# Shaping a minibinder for a Flavobacteriales protein

The target is a carboxypeptidase regulatory-like domain-containing protein from a Flavobacteriales bacterium, or possibly one domain of it. The site combines tyrosine-rich strands with loops bearing acidic and hydrophobic side chains.

Target sequence: MKNLYFILLLLLFFSCSKGPGEGGTSMINGRVIHYTTEYNTQTSTNDTLYFPKAGKDVYIIYGNDIHDIYDDNVETDWNGNFQFDFLRKGEYVIYTYIDSNLTGSVDYDFPVFRNITINDNNSINTVNEFILEN

The starting 74-residue minibinder: QNALSNFDREKSKAAIFRLAREQGLGDDDQDLIEAVDNIDQLDDVEAFLLLMRLKRRQERRRKQRRRQRRRRQQ

Predicted structure:
């Protein structure tokens, strides 16, 4: 009877593989840099000043779907660096916000996303820097 | 990153309804309630921004709960 081959084939399709999330040996890191632009009346040009942002919230989604609620968040350190530890292989979305200058309202904050894939155990995976208008 | 390149209206609507229920929108949230009730009349950009407003609210709520727990442990 061929039912055993069908059952074995179905088991191959239902193979349990862990997706993205905590419980692995890899990490994702990155950096948040802010900039401001000021007009220089002496040179009649715009000057751009870049600086790291400490205490900035950075969010991670376990998976590739920007519609999902975040799974974890960290704050950047004194040099604008952030890190998510103990990650499994898989796809991730990292995001943070360009903060609004409007008083007290988060409704105007604009998100910036970075997609990244962890392909290997015991790996360090760096997202492209967030370079955000202050 | 182009956030709209990955936009999906049906996923956004599902996430919006889920977040609105979890947050328990009340009398002080009438603009959000109206936007959610009229979601089918929003264009793709407006729907995405509504989703991000609700996600940002959730992020803030979780942050405030973490701050309260830390103060009680001190």
């Amino acid at each position: 009877m061929k039912n055993l081959y069908f059952i074995l084939l179905l088991l191959l399709f239902f193979s349990c593989s862990k997706g993205p999330g905590e419980g692995g040996t890899s990490m994702i890191n990155g950096r948040v840099i802010h900039y401001t632009t000021e007009y220089n009346t002496q040179t009649s040009t715009n000057d751009t000043l870049y600086f790291p942002k400490a205490g900035k919230d950075v969010y991670i989604i376990y998976g590739n779907d920007i519609h999902d609620i975040y799974d974890d968040n960290v704050e950047t350190d004194w040099n604008g660096n952030f890190q998510f530890d103990f990650l499994r292989k898989g796809e991730y979305v990292i995001y943070t916000y360009i903060d609004s200058n409007l008083t007290g309202s988060v409704d105007y904050d604009f998100p910036v996303f970075r997609n990244i894939t962890i392909n290997d155990n015991n790996s360090i995976n760096t997202v492209n820097e967030f370079i955000l208008e202050n | 990153q182009n956030a709209l390149s990955n936009f999906d209206r049906e996923k956004s609507k599902a996430a919006i309804f889920r977040l609105a229920r979890e947050q328990g929108l009340g009398d002080d949230d009438q603009d959000l309630i109206e936007a959610v009730d009229n979601i089918d009349q929003l264009d793709d950009v407006e729907a995405f921004l509504l989703l991000m407003r609700l996600k940002r609210r959730q992020e803030r709520r979780r942050k405030q709960r973490r701050r309260q727990r830390r103060r009680r442990q001190q």

The binder's helix 3 lies across the site, while its opening loop and helix 1 meet the target loop running from Asp65 to Tyr70. All structures and binding outcomes here are computed, not measured. Each mutant is made from, and compared with, the best design so far: the incumbent.

## p.Phe7Lys

Binder Phe7, in the opening loop, grazes target Ile66 and His67. What does lysine do here?

Result: The modelled interaction gets weaker. Lys7 finds no lasting partner, and binder Asp8 loses its backbone hydrogen bond to target His67, suggesting that the loop shifts.

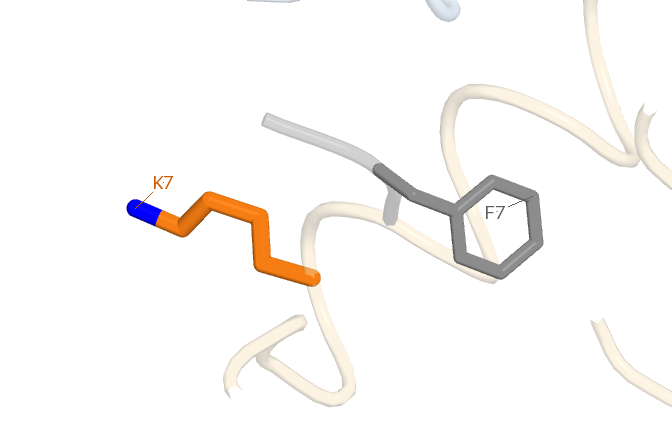
The p.Phe7Lys site, with the old binder laid onto the new pose, shows the old side chain in gray and the new in orange, with no target residue (blue elsewhere) close enough to draw. Each close-up shows one of several predicted models, with close polar atoms joined by dashes; the description keeps to bonds found in a majority of the models.

## p.Glu59Ala

On helix 3, binder Glu59 sits among target Tyr59, Tyr70, Tyr95 and Tyr97, hydrogen bonding to Tyr95 and Tyr97. How does alanine compare?

Result: It is predicted to boost binding, and this mutant becomes the incumbent. Ala59 rests against target Tyr59 and Tyr70. Burying a charge among these rings may have cost more than its hydrogen bonds repaid.

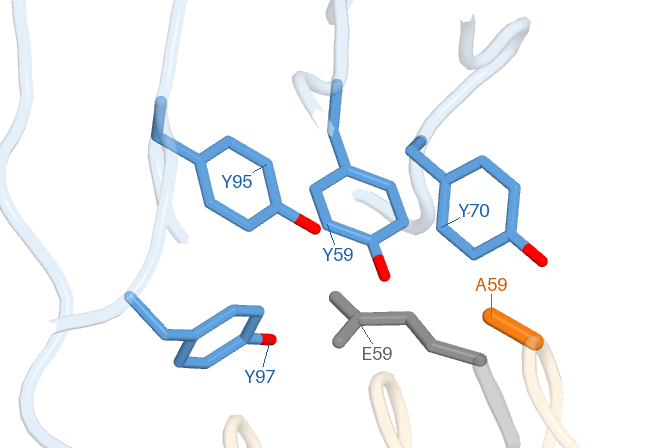
The p.Glu59Ala site with target Tyr59, Tyr70, Tyr95 and Tyr97.

## p.Leu19Lys, p.Phe48Tyr and p.Arg53Val

Binder Leu19 touches target Ile69, binder Phe48 meets target Ile66, His67 and Phe113, and binder Arg53 skims target Asp109. What if all three change?

Result: Predicted binding falls sharply, and the binder cannot be placed reliably. Added polarity at hydrophobic contacts could be responsible, but no substitution is isolated.

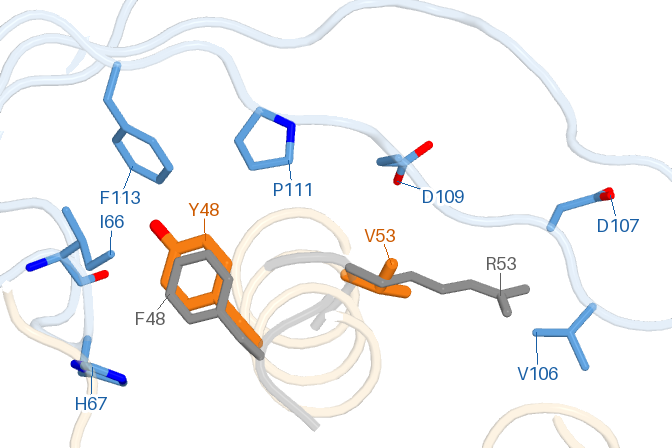
The p.Phe48Tyr and p.Arg53Val sites, laid onto the earlier pose, near target Ile66, Asp109 and Phe113.

## p.Leu19Phe, p.Glu46Leu and p.Met52Pro

Binder Met52 nestles among target Tyr95, Tyr97, Pro111 and Phe113. Binder Leu19 meets target Ile69, while binder Glu46 has no steady partner. How do their replacements fare?

Result: The modelled interaction gets far weaker, with no dependable docking arrangement. Proline lacks the backbone hydrogen a helix needs, making distortion of helix 3 a plausible cause.

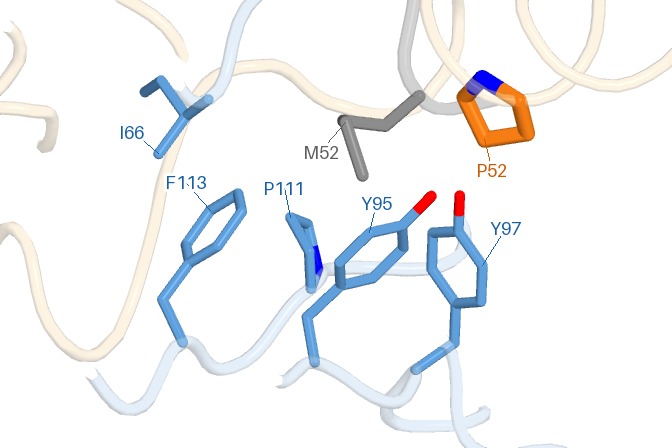
The p.Met52Pro site with target Tyr95, Tyr97, Pro111 and Phe113.

## p.Phe7Met, p.Met52Gln and p.Ala59Thr

In the incumbent, Phe7 touches target Ile66, Met52 fills the patch around target Tyr97, and Ala59 meets target Tyr59 and Tyr70. What does a more polar set do?

Result: Predicted binding is about unchanged, so the incumbent stays. Gln52 hydrogen bonds to target Tyr97, and Thr59 to target Tyr59 and Tyr70, perhaps offsetting lost hydrophobic contact. Met7 only brushes target His67.

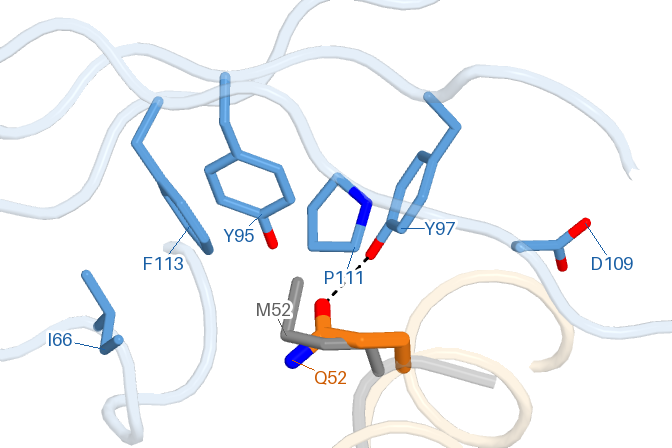
The p.Met52Gln site with target Tyr97 and Pro111.

## p.Asn6Gly

Binder Asn6 lightly contacts target Ile66 and His67 from the opening loop. Does its side chain matter?

Result: The modelled interaction holds level, and glycine is not kept. Gly6 still skims target His67, so the side chain probably adds little.

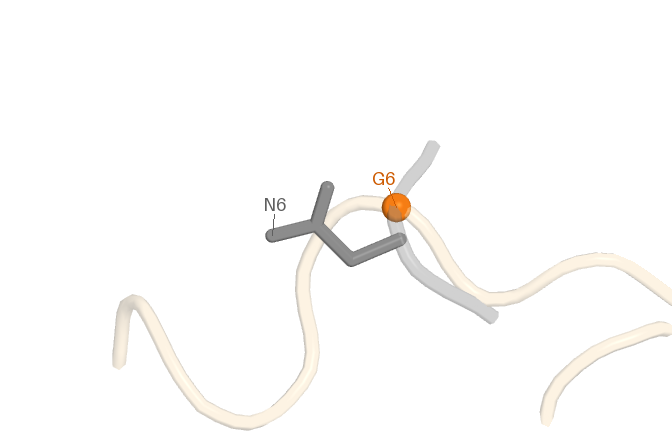
The p.Asn6Gly site, with no target residue near enough to draw.

## p.Arg18Glu, p.Asp43Ser and p.Met52Trp

Binder Arg18 and Asp43 lack steady target contacts, while Met52 occupies the target's aromatic patch. What follows from altered charges and a bulky ring?

Result: The combination is predicted to diminish binding greatly. Trp52 keeps the patch and reaches target Ile66, but binder Asp8 and Phe48 lose packing against target His67. Crowding is possible, though the charge changes may contribute.

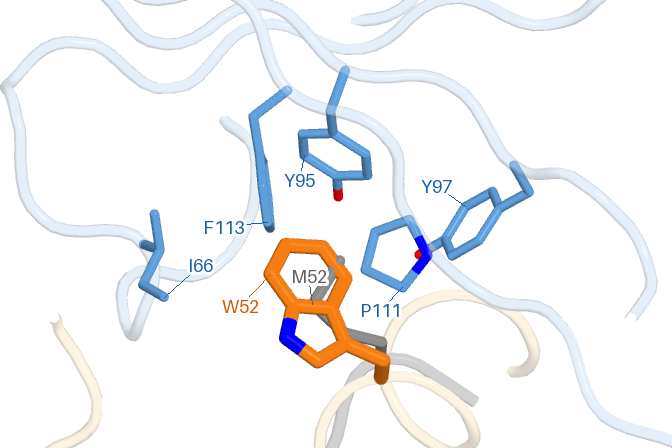
The p.Met52Trp site with target Ile66, Tyr97 and Phe113.

## p.Asn6Gly, p.Glu46Gln and p.Met52Ala

Binder Asn6 grazes the target loop, Glu46 has no regular partner, and Met52 covers the aromatic patch. How does this trio fare?

Result: The modelled interaction gets weaker. Ala52 retains target Pro111 and a backbone hydrogen bond to target Tyr97, but no longer lies against the rings. Since p.Asn6Gly alone is neutral, that lost packing is the likeliest cause.

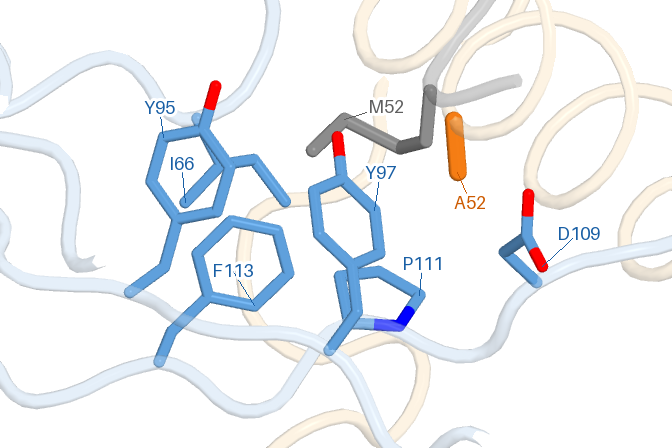
The p.Met52Ala site with target Tyr95, Tyr97, Pro111 and Phe113.

## p.Phe48Asn

From helix 3, binder Phe48 presses against target Ile66, His67 and Phe113. What happens with a small amide instead?

Result: Predicted binding drops steeply. Asn48 manages only a glancing contact with target Pro111, implying that this surface needs a large nonpolar partner.

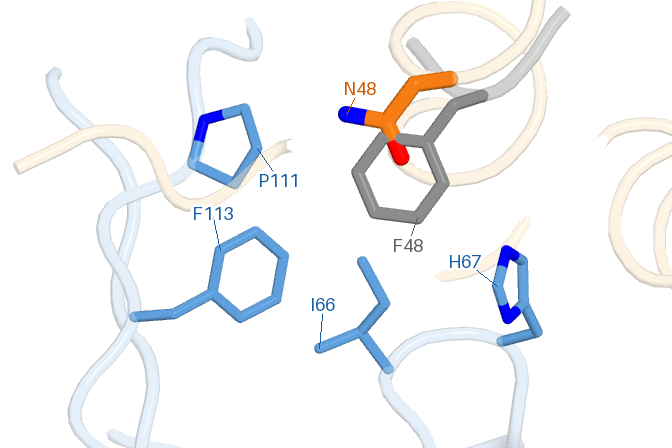
The p.Phe48Asn site with target Ile66, His67, Pro111 and Phe113.

## p.Gln1Tyr

At the binder's tip, Gln1 brushes target Pro111 and Phe113. Does a ring make a difference?

Result: The modelled interaction is much the same, and the incumbent remains. Tyr1 leans on target Phe113, but a chain end may be too mobile to profit.

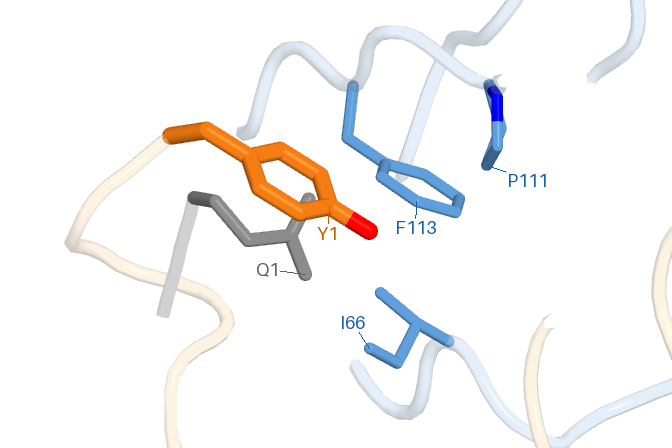
The p.Gln1Tyr site with target Ile66, Pro111 and Phe113.

## p.Phe48Leu, p.Met52Gly and p.Arg62Phe

Binder Phe48 and Met52 share the surface around target Phe113, and binder Arg62 hydrogen bonds to target Tyr70. How does helix 3 take these substitutions?

Result: The modelled interaction gets much weaker, leaving the binder's placement uncertain. Reduced hydrophobic bulk, a helix-loosening glycine and the loss of arginine's hydrogen bonding could all contribute.

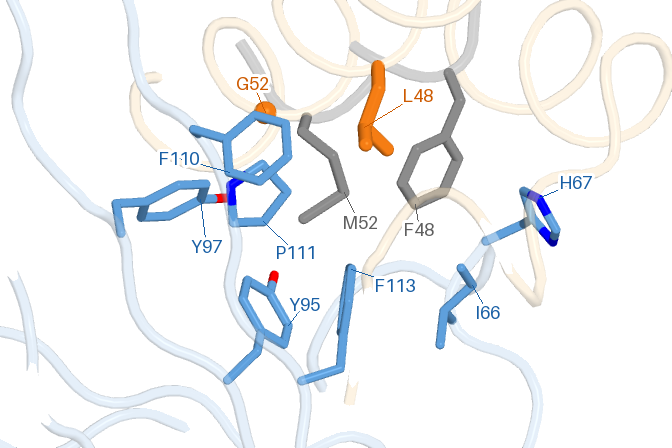
The p.Met52Gly and p.Phe48Leu sites with target Ile66, Tyr97 and Phe113.

## p.Leu4Met, p.Ser12Ala and p.Asp27Pro

Binder loop residues Leu4 and Asp27 make no lasting target contact, and Ser12 on helix 1 skims target His67. Do such peripheral positions matter?

Result: The set is predicted to boost binding and joins p.Glu59Ala in the new incumbent. The replaced residues gain no contacts, but binder Ala3, Phe48 and Gln58 pick up target Phe113, Pro111 and Ile69, respectively, as some other contacts lapse. Alanine may steady the helix and proline the loop, though the contacts offer no clear explanation.

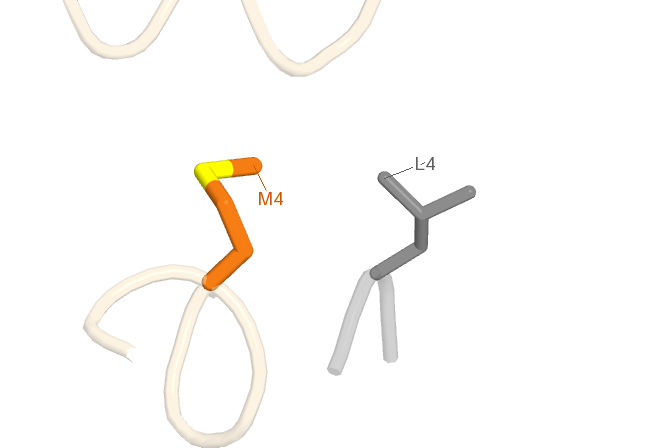
The p.Leu4Met site, with the old binder laid onto the new pose and no target residue within drawing range.

## p.Lys55Phe

Binder Lys55, on helix 3, hydrogen bonds to the backbone of target Ile66 and Asp68 and lies against Ile69. How does phenylalanine compare?

Result: It is predicted to diminish binding. Phe55 contacts target His67, Asp68 and Ile69, while binder Lys11 loses its salt bridge to target Asp65. The target backbone probably needs a hydrogen bond donor, which this ring lacks.

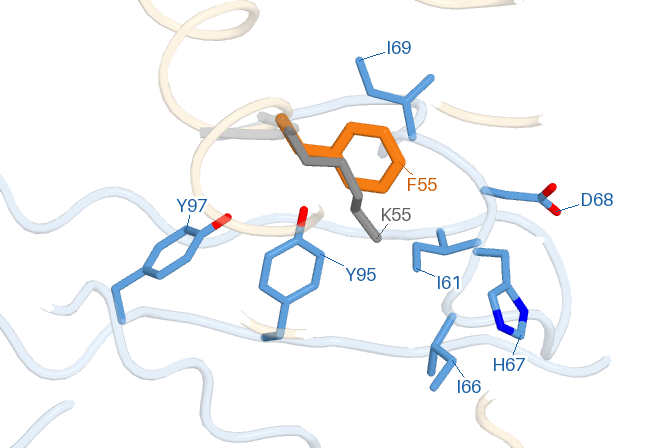
The p.Lys55Phe site with target Ile66, His67, Asp68 and Ile69.

## p.Ala3Pro, p.Asp28Ala and p.Met52Tyr

Binder Ala3 touches target Phe113, binder Asp28 has no steady partner, and Met52 sits in the aromatic patch. What do these replacements bring?

Result: Predicted binding stays about level, and none is kept. Pro3 holds target Phe113, while Tyr52 preserves the patch and hydrogen bonds to the backbone of target Ile66. Binder Arg62 releases target Tyr70, possibly cancelling that gain.

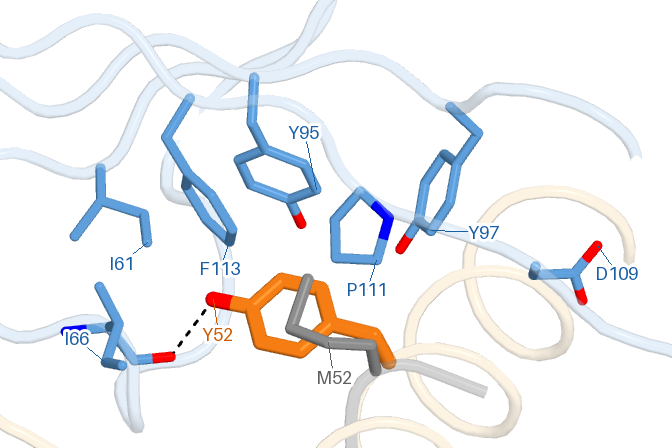
The p.Met52Tyr site with target Ile66, Tyr95, Tyr97 and Phe113.

## p.Ala12Leu

Binder Ala12 sits at the edge of target His67. What does a larger side chain do?

Result: The modelled interaction gets weaker. Leu12 still only grazes that histidine, which loses its hydrogen bond with the binder's Asp8 backbone and its packing with binder Lys11. The bulk may displace these neighbours.

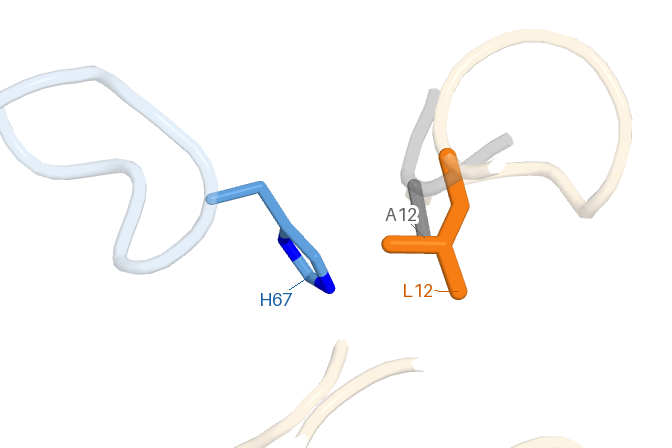
The p.Ala12Leu site with target His67.

## p.Phe7Tyr, p.Asp8Ala and p.Met52Tyr

Binder Phe7 brushes the target loop, Asp8 bonds through its backbone to target His67, and Met52 covers the aromatic patch. How does Tyr52 fare in this company?

Result: Predicted binding is greatly diminished. Tyr7 has no stable contact, Ala8 touches target His67 without the hydrogen bond, and Tyr52 bonds to the target's Ile66 backbone as binder Lys55 lets go of it. Tyr52 is tolerated in the earlier combination, so suspicion falls on the loop substitutions or their interplay with it.

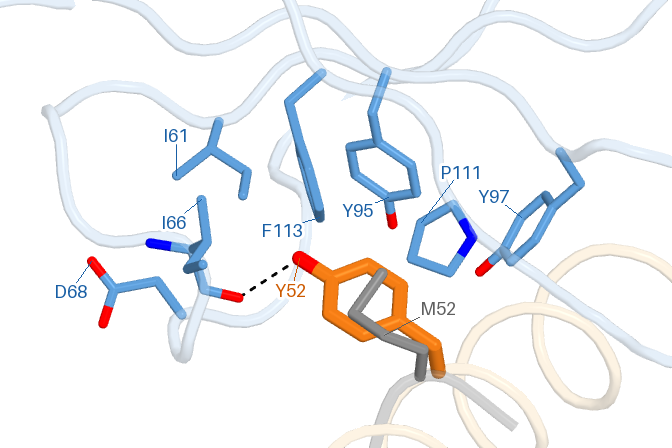
The p.Met52Tyr site with target Ile66, Asp68 and Tyr97.

## p.Asp8Ser, p.Ala12His and p.Arg56Tyr

Binder Asp8 and Ala12 adjoin target His67. Binder Arg56, though near the like-charged target Lys56, rests on target Tyr97 and forms salt bridges with target Asp99 and Asp109. What if all three are swapped?

Result: The modelled interaction gets far weaker, and no trustworthy complex emerges. Tyrosine cannot form those salt bridges, and histidine may crowd position 12, but their effects cannot be separated.

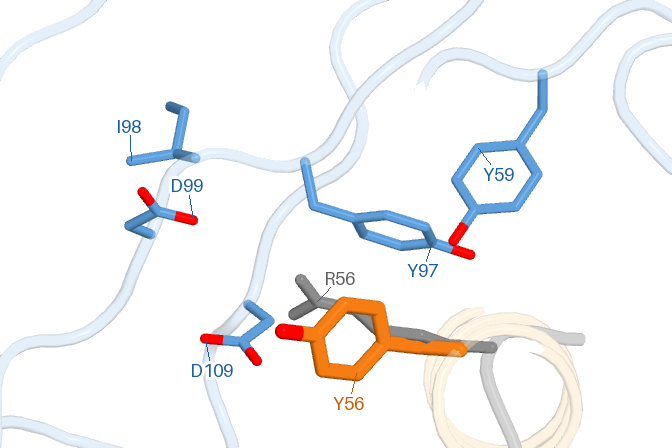
The p.Arg56Tyr site with target Tyr97, Asp99 and Asp109.

## p.Ala12Val, p.Phe17Tyr and p.Asp37Asn

Binder Ala12 skims target His67, while binder Phe17 (helix 1) and Asp37 (helix 2) lack steady target contacts. Where does this combination lead?

Result: Predicted binding falls a long way. Val12 settles against target His67, whose hydrogen bond with the binder's Asp8 backbone disappears. That echoes p.Ala12Leu, although the other substitutions might also disturb the fold.

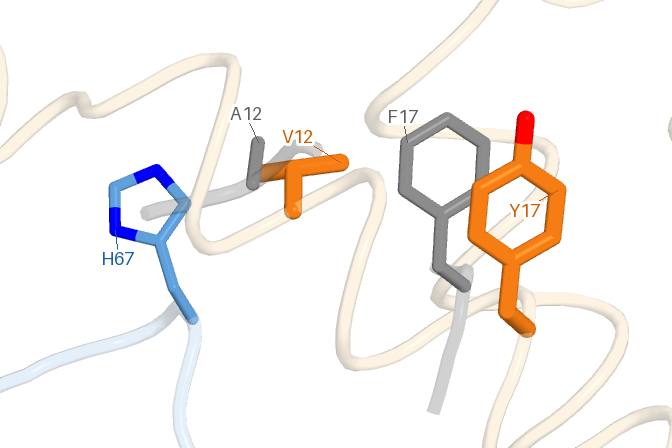
The p.Ala12Val and p.Phe17Tyr sites with target His67.

## p.Asn6Leu, p.Phe48Tyr and p.Arg62Tyr

Binder Asn6 grazes the target loop, Phe48 covers target Ile66, Pro111 and Phe113, and binder Arg62 bonds to the target's Tyr70 backbone. What do leucine and two tyrosines change?

Result: The modelled interaction gets much weaker. Leu6 touches target Ile66 and Tyr48 bonds to its backbone, but Tyr48 gives up target Pro111 and Tyr62 disengages. Those losses may outweigh the gains.

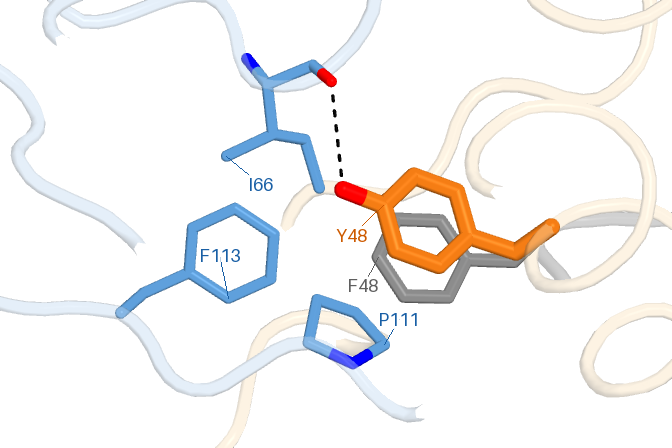
The p.Phe48Tyr site with target Ile66, Pro111 and Phe113.

## The design with p.Leu4Met, p.Ser12Ala, p.Asp27Pro and p.Glu59Ala

The best design overall carries these four substitutions: QNAMSNFDREKAKAAIFRLAREQGLGPDDQDLIEAVDNIDQLDDVEAFLLLMRLKRRQARRRKQRRRQRRRRQQ

Its modelled interaction is far stronger than the starting design's, and its interface is predicted with confidence.

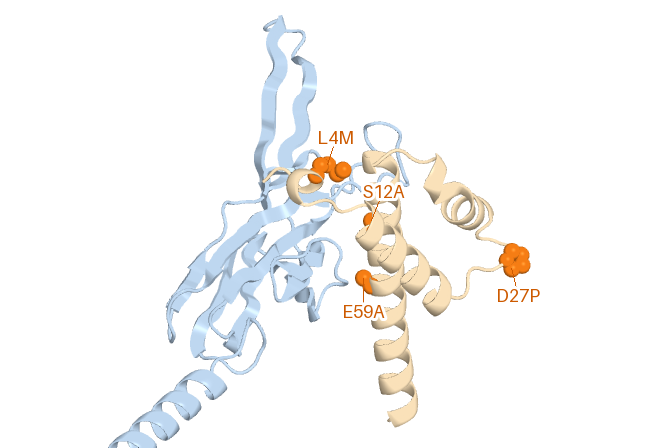
The whole final complex, with the target pale blue, the binder pale orange and the substituted side chains as orange spheres.

## What this target wants

The predictions favor a binder whose helix 3 pairs hydrophobic anchors with positive charges. Binder position 48 does best as phenylalanine, against target Ile66, Pro111 and Phe113. Methionine suits position 52, beside target Tyr95 and Tyr97, with glutamine or tyrosine tolerated in some combinations. Binder position 59 favors a small, uncharged residue over glutamate.

Around these, binder Lys55 donates hydrogen bonds to the target loop's backbone, Arg56 pairs with target Asp99 and Asp109, and binder Arg62 holds target Tyr70. Of these three, only Lys55 is tested alone. Binder Lys63, never varied, pairs with target Asp57 and Glu75.

The predictions also favor keeping binder position 12 small and preserving the backbone hydrogen bond from binder Asp8 to target His67. They argue against lysine at 7, asparagine at 48 and phenylalanine at 55 and, on the evidence of combined substitutions only, against tyrosine at 48 and proline, glycine, alanine or tryptophan at 52.